# Nanobody Edits Against a RelE/ParE-Family Toxin

The target is a type II toxin-antitoxin system toxin of the RelE/ParE family, from Micromonosporaceae; the sequence shown may be one domain of it. In bacteria, such toxins are held in check by a partner antitoxin.

Target sequence: MTKEWQFYEAPGGGSPVQKAIGKYQLTTAELARLYVVMNRVAEGRTRPGDVKALRDGVLEVRVRIGSRNFRLAYAELDGGLVLLGLHFFHKQRQVEDRHIDTAADRLKDWLSRHGA

The site is mostly helical. Its greasy centre includes the target's I21, L31, A32, L34, Y35 and M38, with the more polar Q18, T28 and N39 around it. Strand residues E4, W5 and F7 add an acidic and an aromatic edge.

The binder is a nanobody, numbered sequentially along its chain rather than by an antibody scheme.

Starting binder sequence: QVQLQESGGGLVQAGGSLRLTCALSERRLMKYSLGWFRQPPGKEREFVASLDYLSGTTHYTDSVKGRFTISRDNAENTLYLQMNSLKTEDTAVYYCAAAVVPAGTSAEEYDYWGQGTQVTVSS

In the starting model, binder L54 (CDR2) sits against the target's L31, L34, Y35 and M38, and S55 beside it touches I21 and L31. Y53 contacts Y35 and makes a backbone hydrogen bond to Q18. M30 (CDR1) reaches F7 and Q18, framework R72 hydrogen-bonds to Q18, and V101 and P102 (CDR3) cover Y35, with P102 also meeting L31 and A32.

All structures and outcomes here are computed, not measured, and may be mistaken. Each variant is compared with the reference, meaning the best design so far.

## 1. D52F

Problem: D52 lies in CDR2, at the edge of the target's Q18 and L31. What consequence does D52F have for the binding of the binder to the target?

Solution: Binding is predicted to become weaker, so the starting design remains the reference. D52 makes only marginal contact with Q18 and L31. The phenylalanine variant has no reliably modelled pose, so the contacts do not explain the loss.

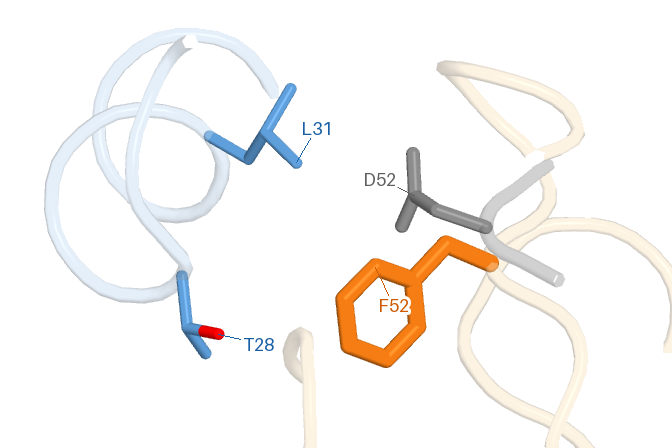
Close-up of D52F, with the old side chain gray, the new one orange, and the target's T28 and L31 blue. These views use one predicted model apiece and draw its polar contacts as dashes; the text follows the consensus of the predictions, so the two can differ.

## 2. L54R

Problem: L54, also in CDR2, rests on the target's L31, L34, Y35 and M38. Is the L54R variant predicted to bind the target more strongly?

Solution: No, it is predicted to bind much more weakly, and the reference stands. The edit puts a long, positively charged side chain where a greasy one was, and the model finds no dependable pose. A charge is probably a poor match for such oily surroundings.

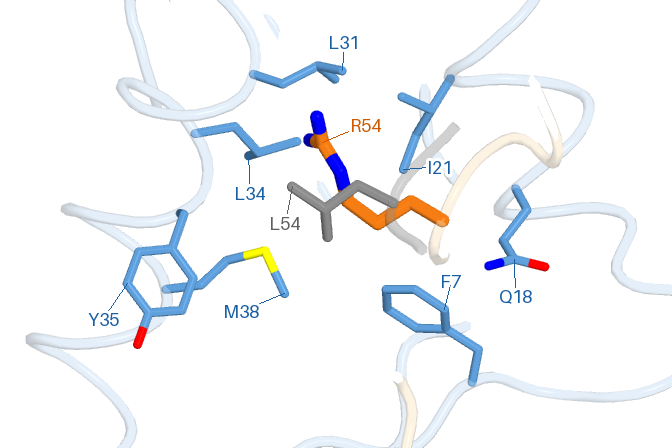
Close-up of L54R laid onto the earlier design's pose, with the target's F7, Q18, I21, L31, L34, Y35 and M38.

## 3. D52N

Problem: D52N keeps the size of D52 nearly constant but removes its charge. How does it rate as a modification to the binder's binding?

Solution: Neutral, most likely, by prediction; the reference is kept. N52 still just grazes the target's L31. Elsewhere, binder R27 gains a salt bridge with E4 and M30 moves from F7 to W5, while L54 loses L31 and V101 loses Y35. The charge at 52 may therefore matter little here.

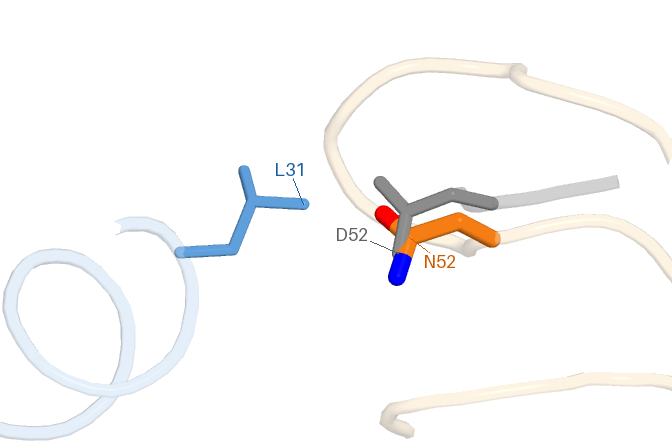
Close-up of D52N, with the target's L31.

## 4. S55I and G104K

Problem: S55 (CDR2) contacts the target's I21 and L31, while G104 (CDR3) sits at the margin near T28. Does the variant carrying S55I and G104K bind the target more tightly or more loosely than the reference?

Solution: More loosely, according to the prediction, so the reference is unchanged. Neither new side chain has a trustworthy modelled position. Isoleucine is bulkier than serine and may crowd the site, but the added lysine could equally be to blame.

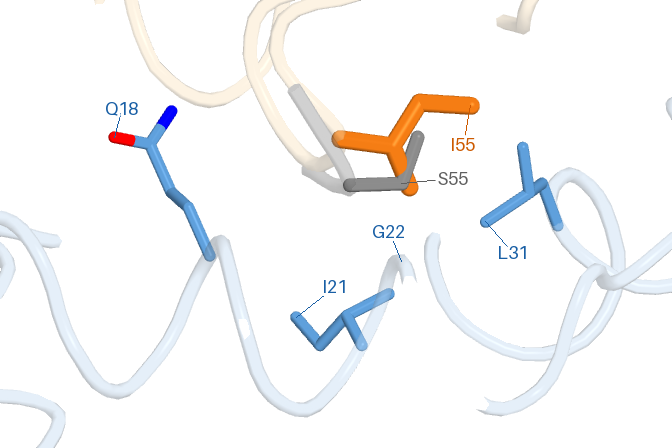
Close-up of S55I, with the target's Q18, I21, G22 and L31.

## 5. M30Q and L54F

Problem: M30 (CDR1) touches the target's F7 and Q18; L54 occupies the greasy patch around Y35. Does the variant with M30Q and L54F lose affinity for the target?

Solution: Yes, a loss of affinity is predicted, and the reference stays. One edit swaps a greasy side chain for a polar one; the other swaps leucine for a larger aromatic. With no confident placement for either, their effects cannot be separated.

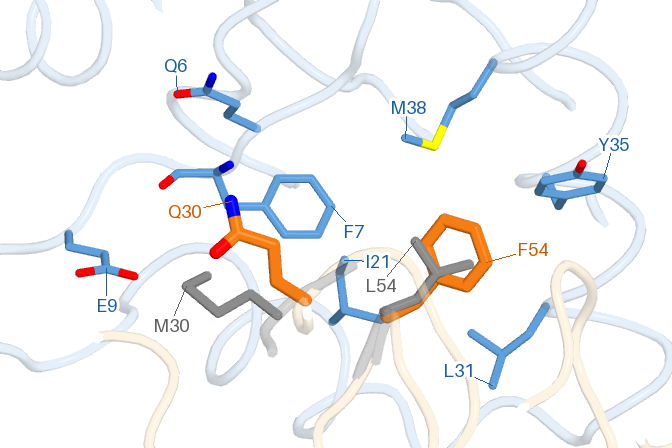
Close-up of M30Q and L54F, with the target's Q6, F7, E9, I21, L31, Y35 and M38.

## 6. L29F and G56L

Problem: L29 (CDR1) has no steady contact with the target, and G56 (CDR2) only grazes Q18. Do L29F and G56L together turn this binder into a better or a worse binder?

Solution: A better binder, by prediction, and this variant becomes the reference. L56 now lies against the target's Q18, as might be expected when a side chain is added to glycine. F29 still shows no steady contact. Binder D52 gains a hydrogen bond to Y35, while L54 loses L31 and V101 loses Y35. The gain belongs to the pair.

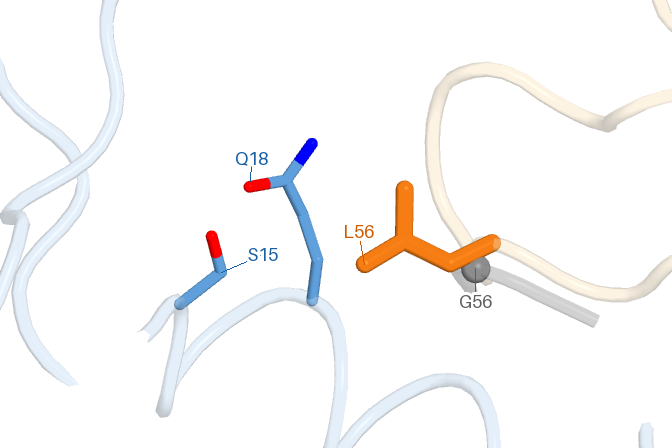
Close-up of G56L, with the target's S15 and Q18.

## 7. Y53V and L54E

Problem: In the reference, Y53 contacts the target's F7 and Y35 and makes a backbone hydrogen bond to Q18. L54 now touches F7, I21, L34, Y35 and M38. What consequence do Y53V and L54E have for binding?

Solution: Binding is predicted to become far weaker, and the reference is retained. Neither replacement has a reliable pose. Glutamate brings a negative charge to a greasy patch, a likely problem, though the loss of tyrosine's ring at 53 may also contribute.

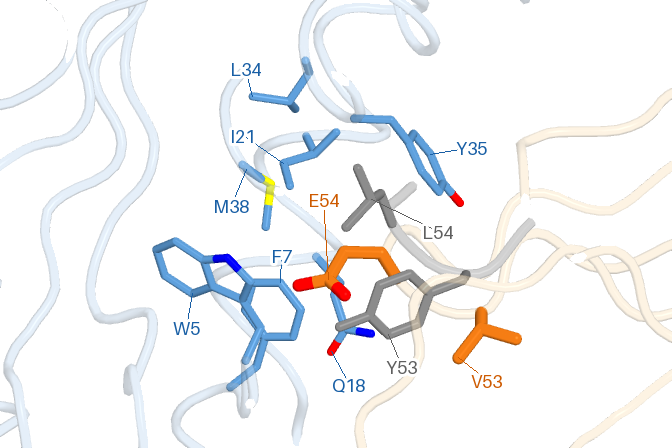
Close-up of Y53V and L54E laid onto the earlier design's pose, with the target's W5, F7, Q18, I21, L34, Y35 and M38.

## 8. L56M

Problem: L56 rests on the target's Q18. Is the L56M variant predicted to bind the target more strongly?

Solution: No, it is predicted to be comparable, so the reference keeps L56. M56 touches Q18 just as L56 does. The two side chains are both greasy and similar in size, which probably makes them interchangeable here.

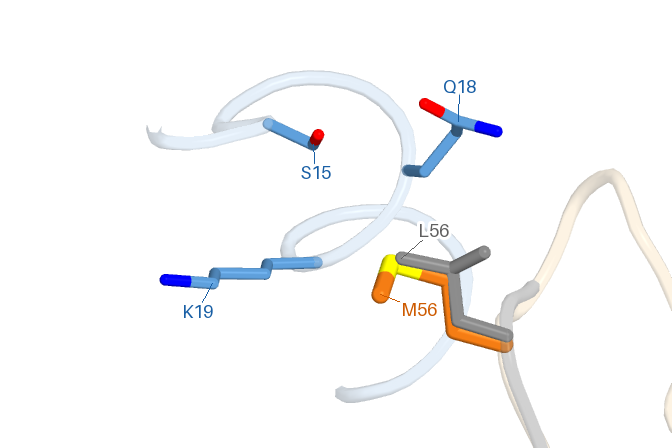
Close-up of L56M, with the target's S15, Q18 and K19.

## 9. D52S

Problem: In the current reference, D52 hydrogen-bonds to the target's Y35. How does D52S rate as a modification to binding?

Solution: Harmful, most likely, with a large predicted loss; D52 stays in the reference. No confident pose emerges for S52. Serine is polar too, but shorter, and may not reach what aspartate reaches.

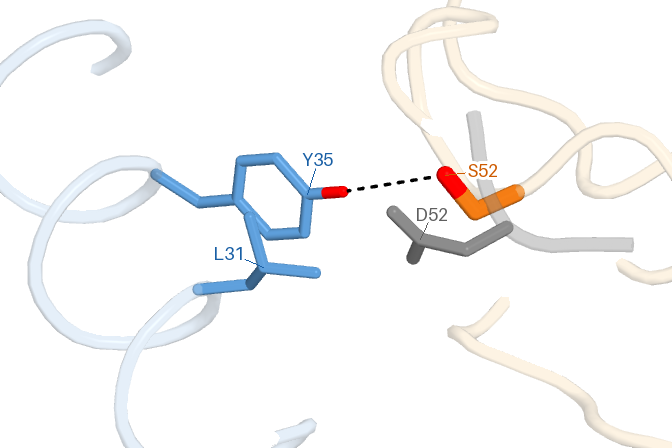
Close-up of D52S, with the target's L31 and Y35.

## 10. Y32Q and V100T

Problem: Y32 (CDR1) has no steady target contact, and V100 (CDR3) just brushes Y35. Does the variant with Y32Q and V100T bind more tightly or more loosely than the reference?

Solution: More tightly, by prediction, and it becomes the new reference. T100 makes a backbone hydrogen bond to the target's Y35, while Q32 has no steady contact. Binder K31 gains a salt bridge with E4 and a hydrogen bond to the backbone of W5; D52 loses its hydrogen bond to Y35. The added polar contacts may help, but neither edit can claim the gain alone.

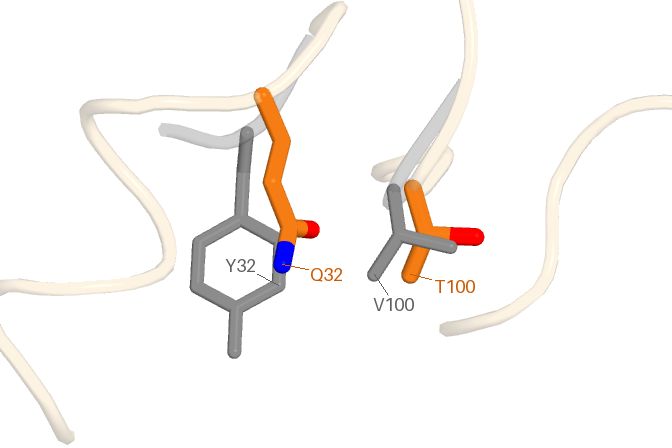
Close-up of Y32Q and V100T, with no target residue close enough to be drawn.

## 11. D52F

Problem: D52F returns, now in a reference that carries F29, Q32, L56 and T100. Here D52 lies against the target's L31. Does the variant lose affinity for the target?

Solution: No, it is predicted to gain affinity, and by a large margin; it becomes the reference. F52 covers both T28 and L31, and a large aromatic plausibly suits greasy L31. Binder Q32 also gains Y35 and T57 gains G22, while K31 loses its contacts with E4 and W5 and E76 comes near the like-charged E9. The same edit fared worse in the starting design, so its value appears to depend on the surrounding residues.

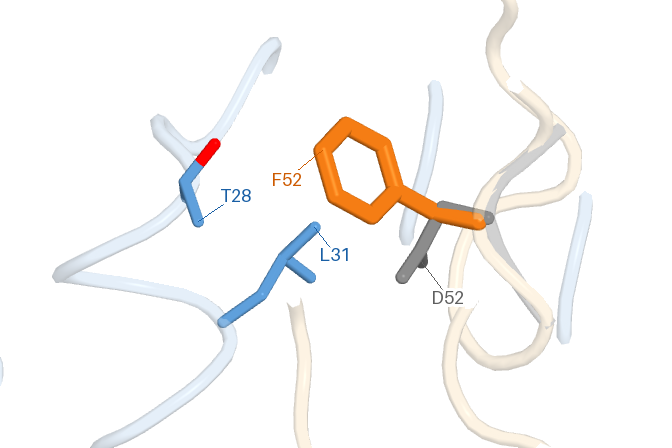
Close-up of D52F, with the target's T28 and L31.

## 12. Y53H and A103T

Problem: Y53 touches the target's F7 and makes a backbone hydrogen bond to Q18, while A103 (CDR3) skims T28. Do Y53H and A103T make a better or a worse binder?

Solution: A much worse binder, by prediction, so the reference is unchanged. Yet H53 keeps both of Y53's contacts, and T103 stays just as marginal near T28. The listed contacts do not explain the drop, nor show which edit causes it.

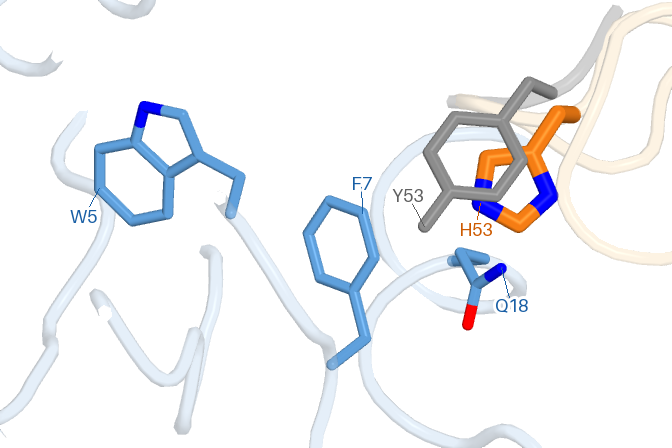
Close-up of Y53H, with the target's W5, F7 and Q18.

## 13. F29Y

Problem: F29 now contacts the target's W5, Y35 and M38. What consequence does F29Y have for binding?

Solution: None is predicted; binding is about the same, and the reference keeps F29. Y29 is modelled against T2 instead of its predecessor's three partners. Tyrosine retains the aromatic ring and adds a hydroxyl, so an aromatic may be enough at this position.

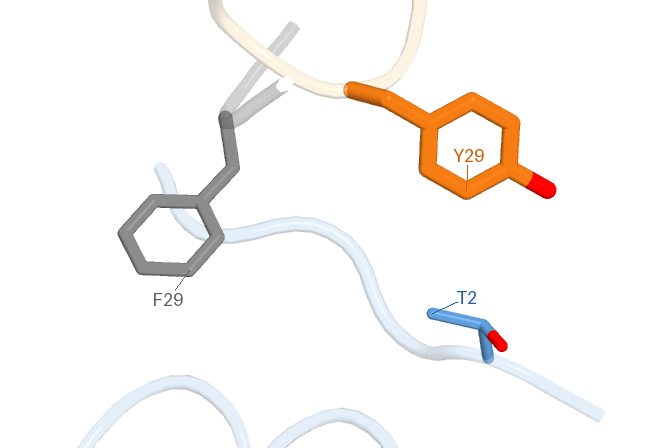
Close-up of F29Y, with the old binder laid onto the new pose and the target's T2.

## 14. S55L and P102I

Problem: S55 touches the target's I21 and L31; P102 touches L31, A32 and Y35. Is the variant with S55L and P102I predicted to bind more strongly?

Solution: No, it is predicted to bind far more weakly, and the reference holds. Neither new side chain is placed with confidence. Leucine is much larger than serine and may crowd its neighbours, but the loss of proline at 102 could matter as much.

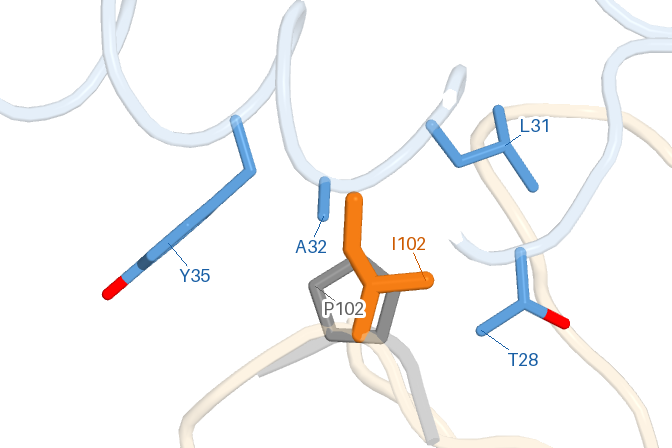
Close-up of P102I laid onto the earlier design's pose, with the target's T28, L31, A32 and Y35.

## 15. L54V and P102Q

Problem: L54 contacts the target's F7, L34, Y35 and M38, and P102 covers L31, A32 and Y35. How do L54V and P102Q rate together?

Solution: Harmful, most likely, with a large predicted loss; the reference remains. V54 gains I21 but loses L34. Q102 keeps Y35, loses L31 and A32, and makes a backbone hydrogen bond to N39. The whole pose shifts: binder Q32, S55 and T57 give up contacts with Y35, I21 and G22, while F52 gains Y35 and V101 gains N39. Valine's smaller size may fill the patch less well, but the pair cannot be untangled.

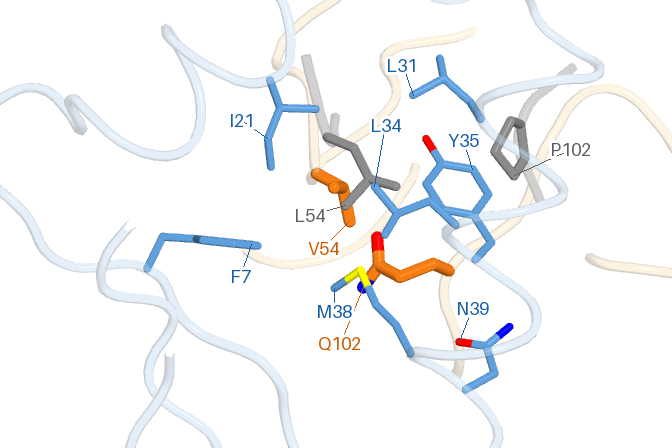
Close-up of L54V and P102Q, with the target's F7, I21, L31, L34, Y35, M38 and N39.

## 16. V101F

Problem: V101 (CDR3) rests on the target's Y35. Does the V101F variant bind more tightly or more loosely than the reference?

Solution: Far more loosely, unfortunately, by prediction, and V101 stays in the reference. F101 has no dependable pose. Phenylalanine is also greasy but much larger, so size is the likelier difficulty.

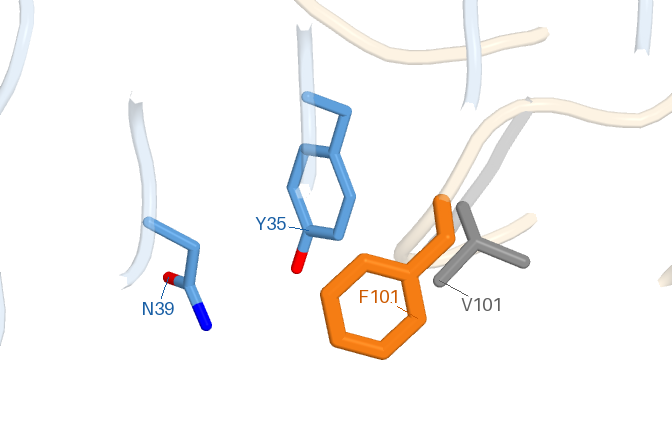
Close-up of V101F laid onto the earlier design's pose, with the target's Y35 and N39.

## 17. L54Q and L56I

Problem: L54 lies among the target's F7, L34, Y35 and M38, and L56 against Q18. Does the variant with L54Q and L56I lose affinity?

Solution: Yes, a large loss is predicted, and the reference stands. Neither replacement is modelled confidently. Glutamine's polar end probably suits the greasy patch poorly, though L56I is not tested apart from it.

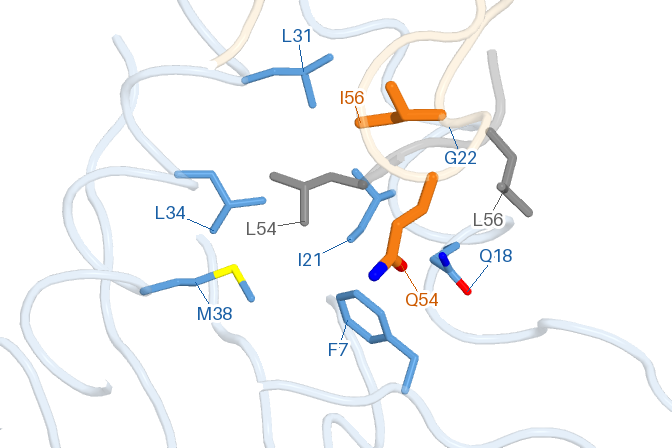
Close-up of L54Q and L56I laid onto the earlier design's pose, with the target's F7, Q18, I21, G22, L31, L34 and M38.

## 18. K31I

Problem: K31 (CDR1) has no steady target contact in the reference. Does K31I turn this binder into a better or a worse binder?

Solution: A better binder, by prediction, and it becomes the reference. I31 makes no steady contact either. Binder E76 is no longer close to the like-charged E9, but that also happens in variants that do not improve, so the contacts leave the gain unexplained.

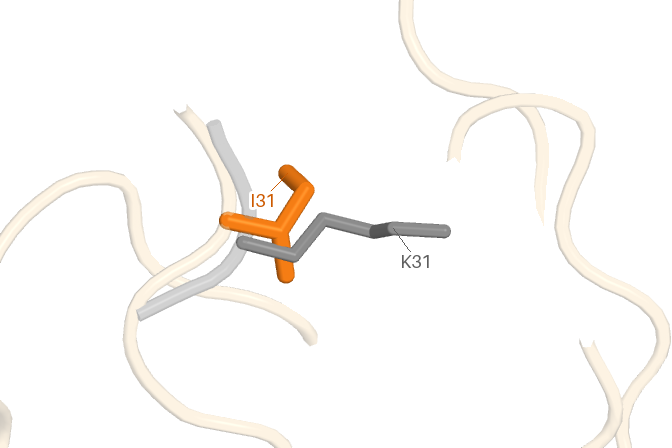
Close-up of K31I, with no target residue close enough to be drawn.

## The best design

The K31I variant is the overall best, predicted to bind far more strongly than the starting design. It carries L29F, K31I, Y32Q, D52F, G56L and V100T.

Final binder sequence: QVQLQESGGGLVQAGGSLRLTCALSERRFMIQSLGWFRQPPGKEREFVASLFYLSLTTHYTDSVKGRFTISRDNAENTLYLQMNSLKTEDTAVYYCAAATVPAGTSAEEYDYWGQGTQVTVSS

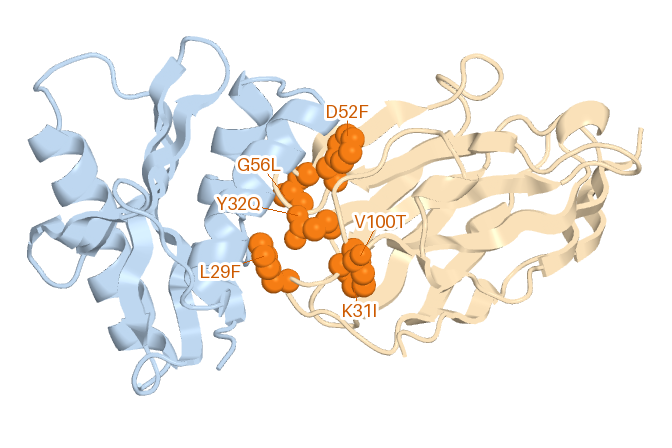
The whole final complex, with the target pale blue, the binder pale orange, and the side chains that differ from the start shown as orange spheres.

## What this target wants from a binder

The predictions favor a greasy CDR2 centred on L54, which meets the target's F7, L34, Y35 and M38. Every replacement tried there scores worse, though only arginine is tested alone; charged, polar and resized side chains are all best avoided. Beside it, S55 seems to favor staying small, since both larger replacements fail, each alongside another edit.

At 52, phenylalanine over T28 and L31 is strongly favored, but only in the later background; in the starting design it does harm. At 56, leucine or methionine suits Q18. At 53, tyrosine is the safer choice, although both its replacements come with other edits.

In CDR1, an aromatic at 29 is favored, and isoleucine at 31 helps for reasons the contacts do not show. In CDR3, V101 should not grow to phenylalanine, and P102 is best kept against L31, A32 and Y35, with the caution that it is never changed alone. Q32 and T100 are supported only as a pair.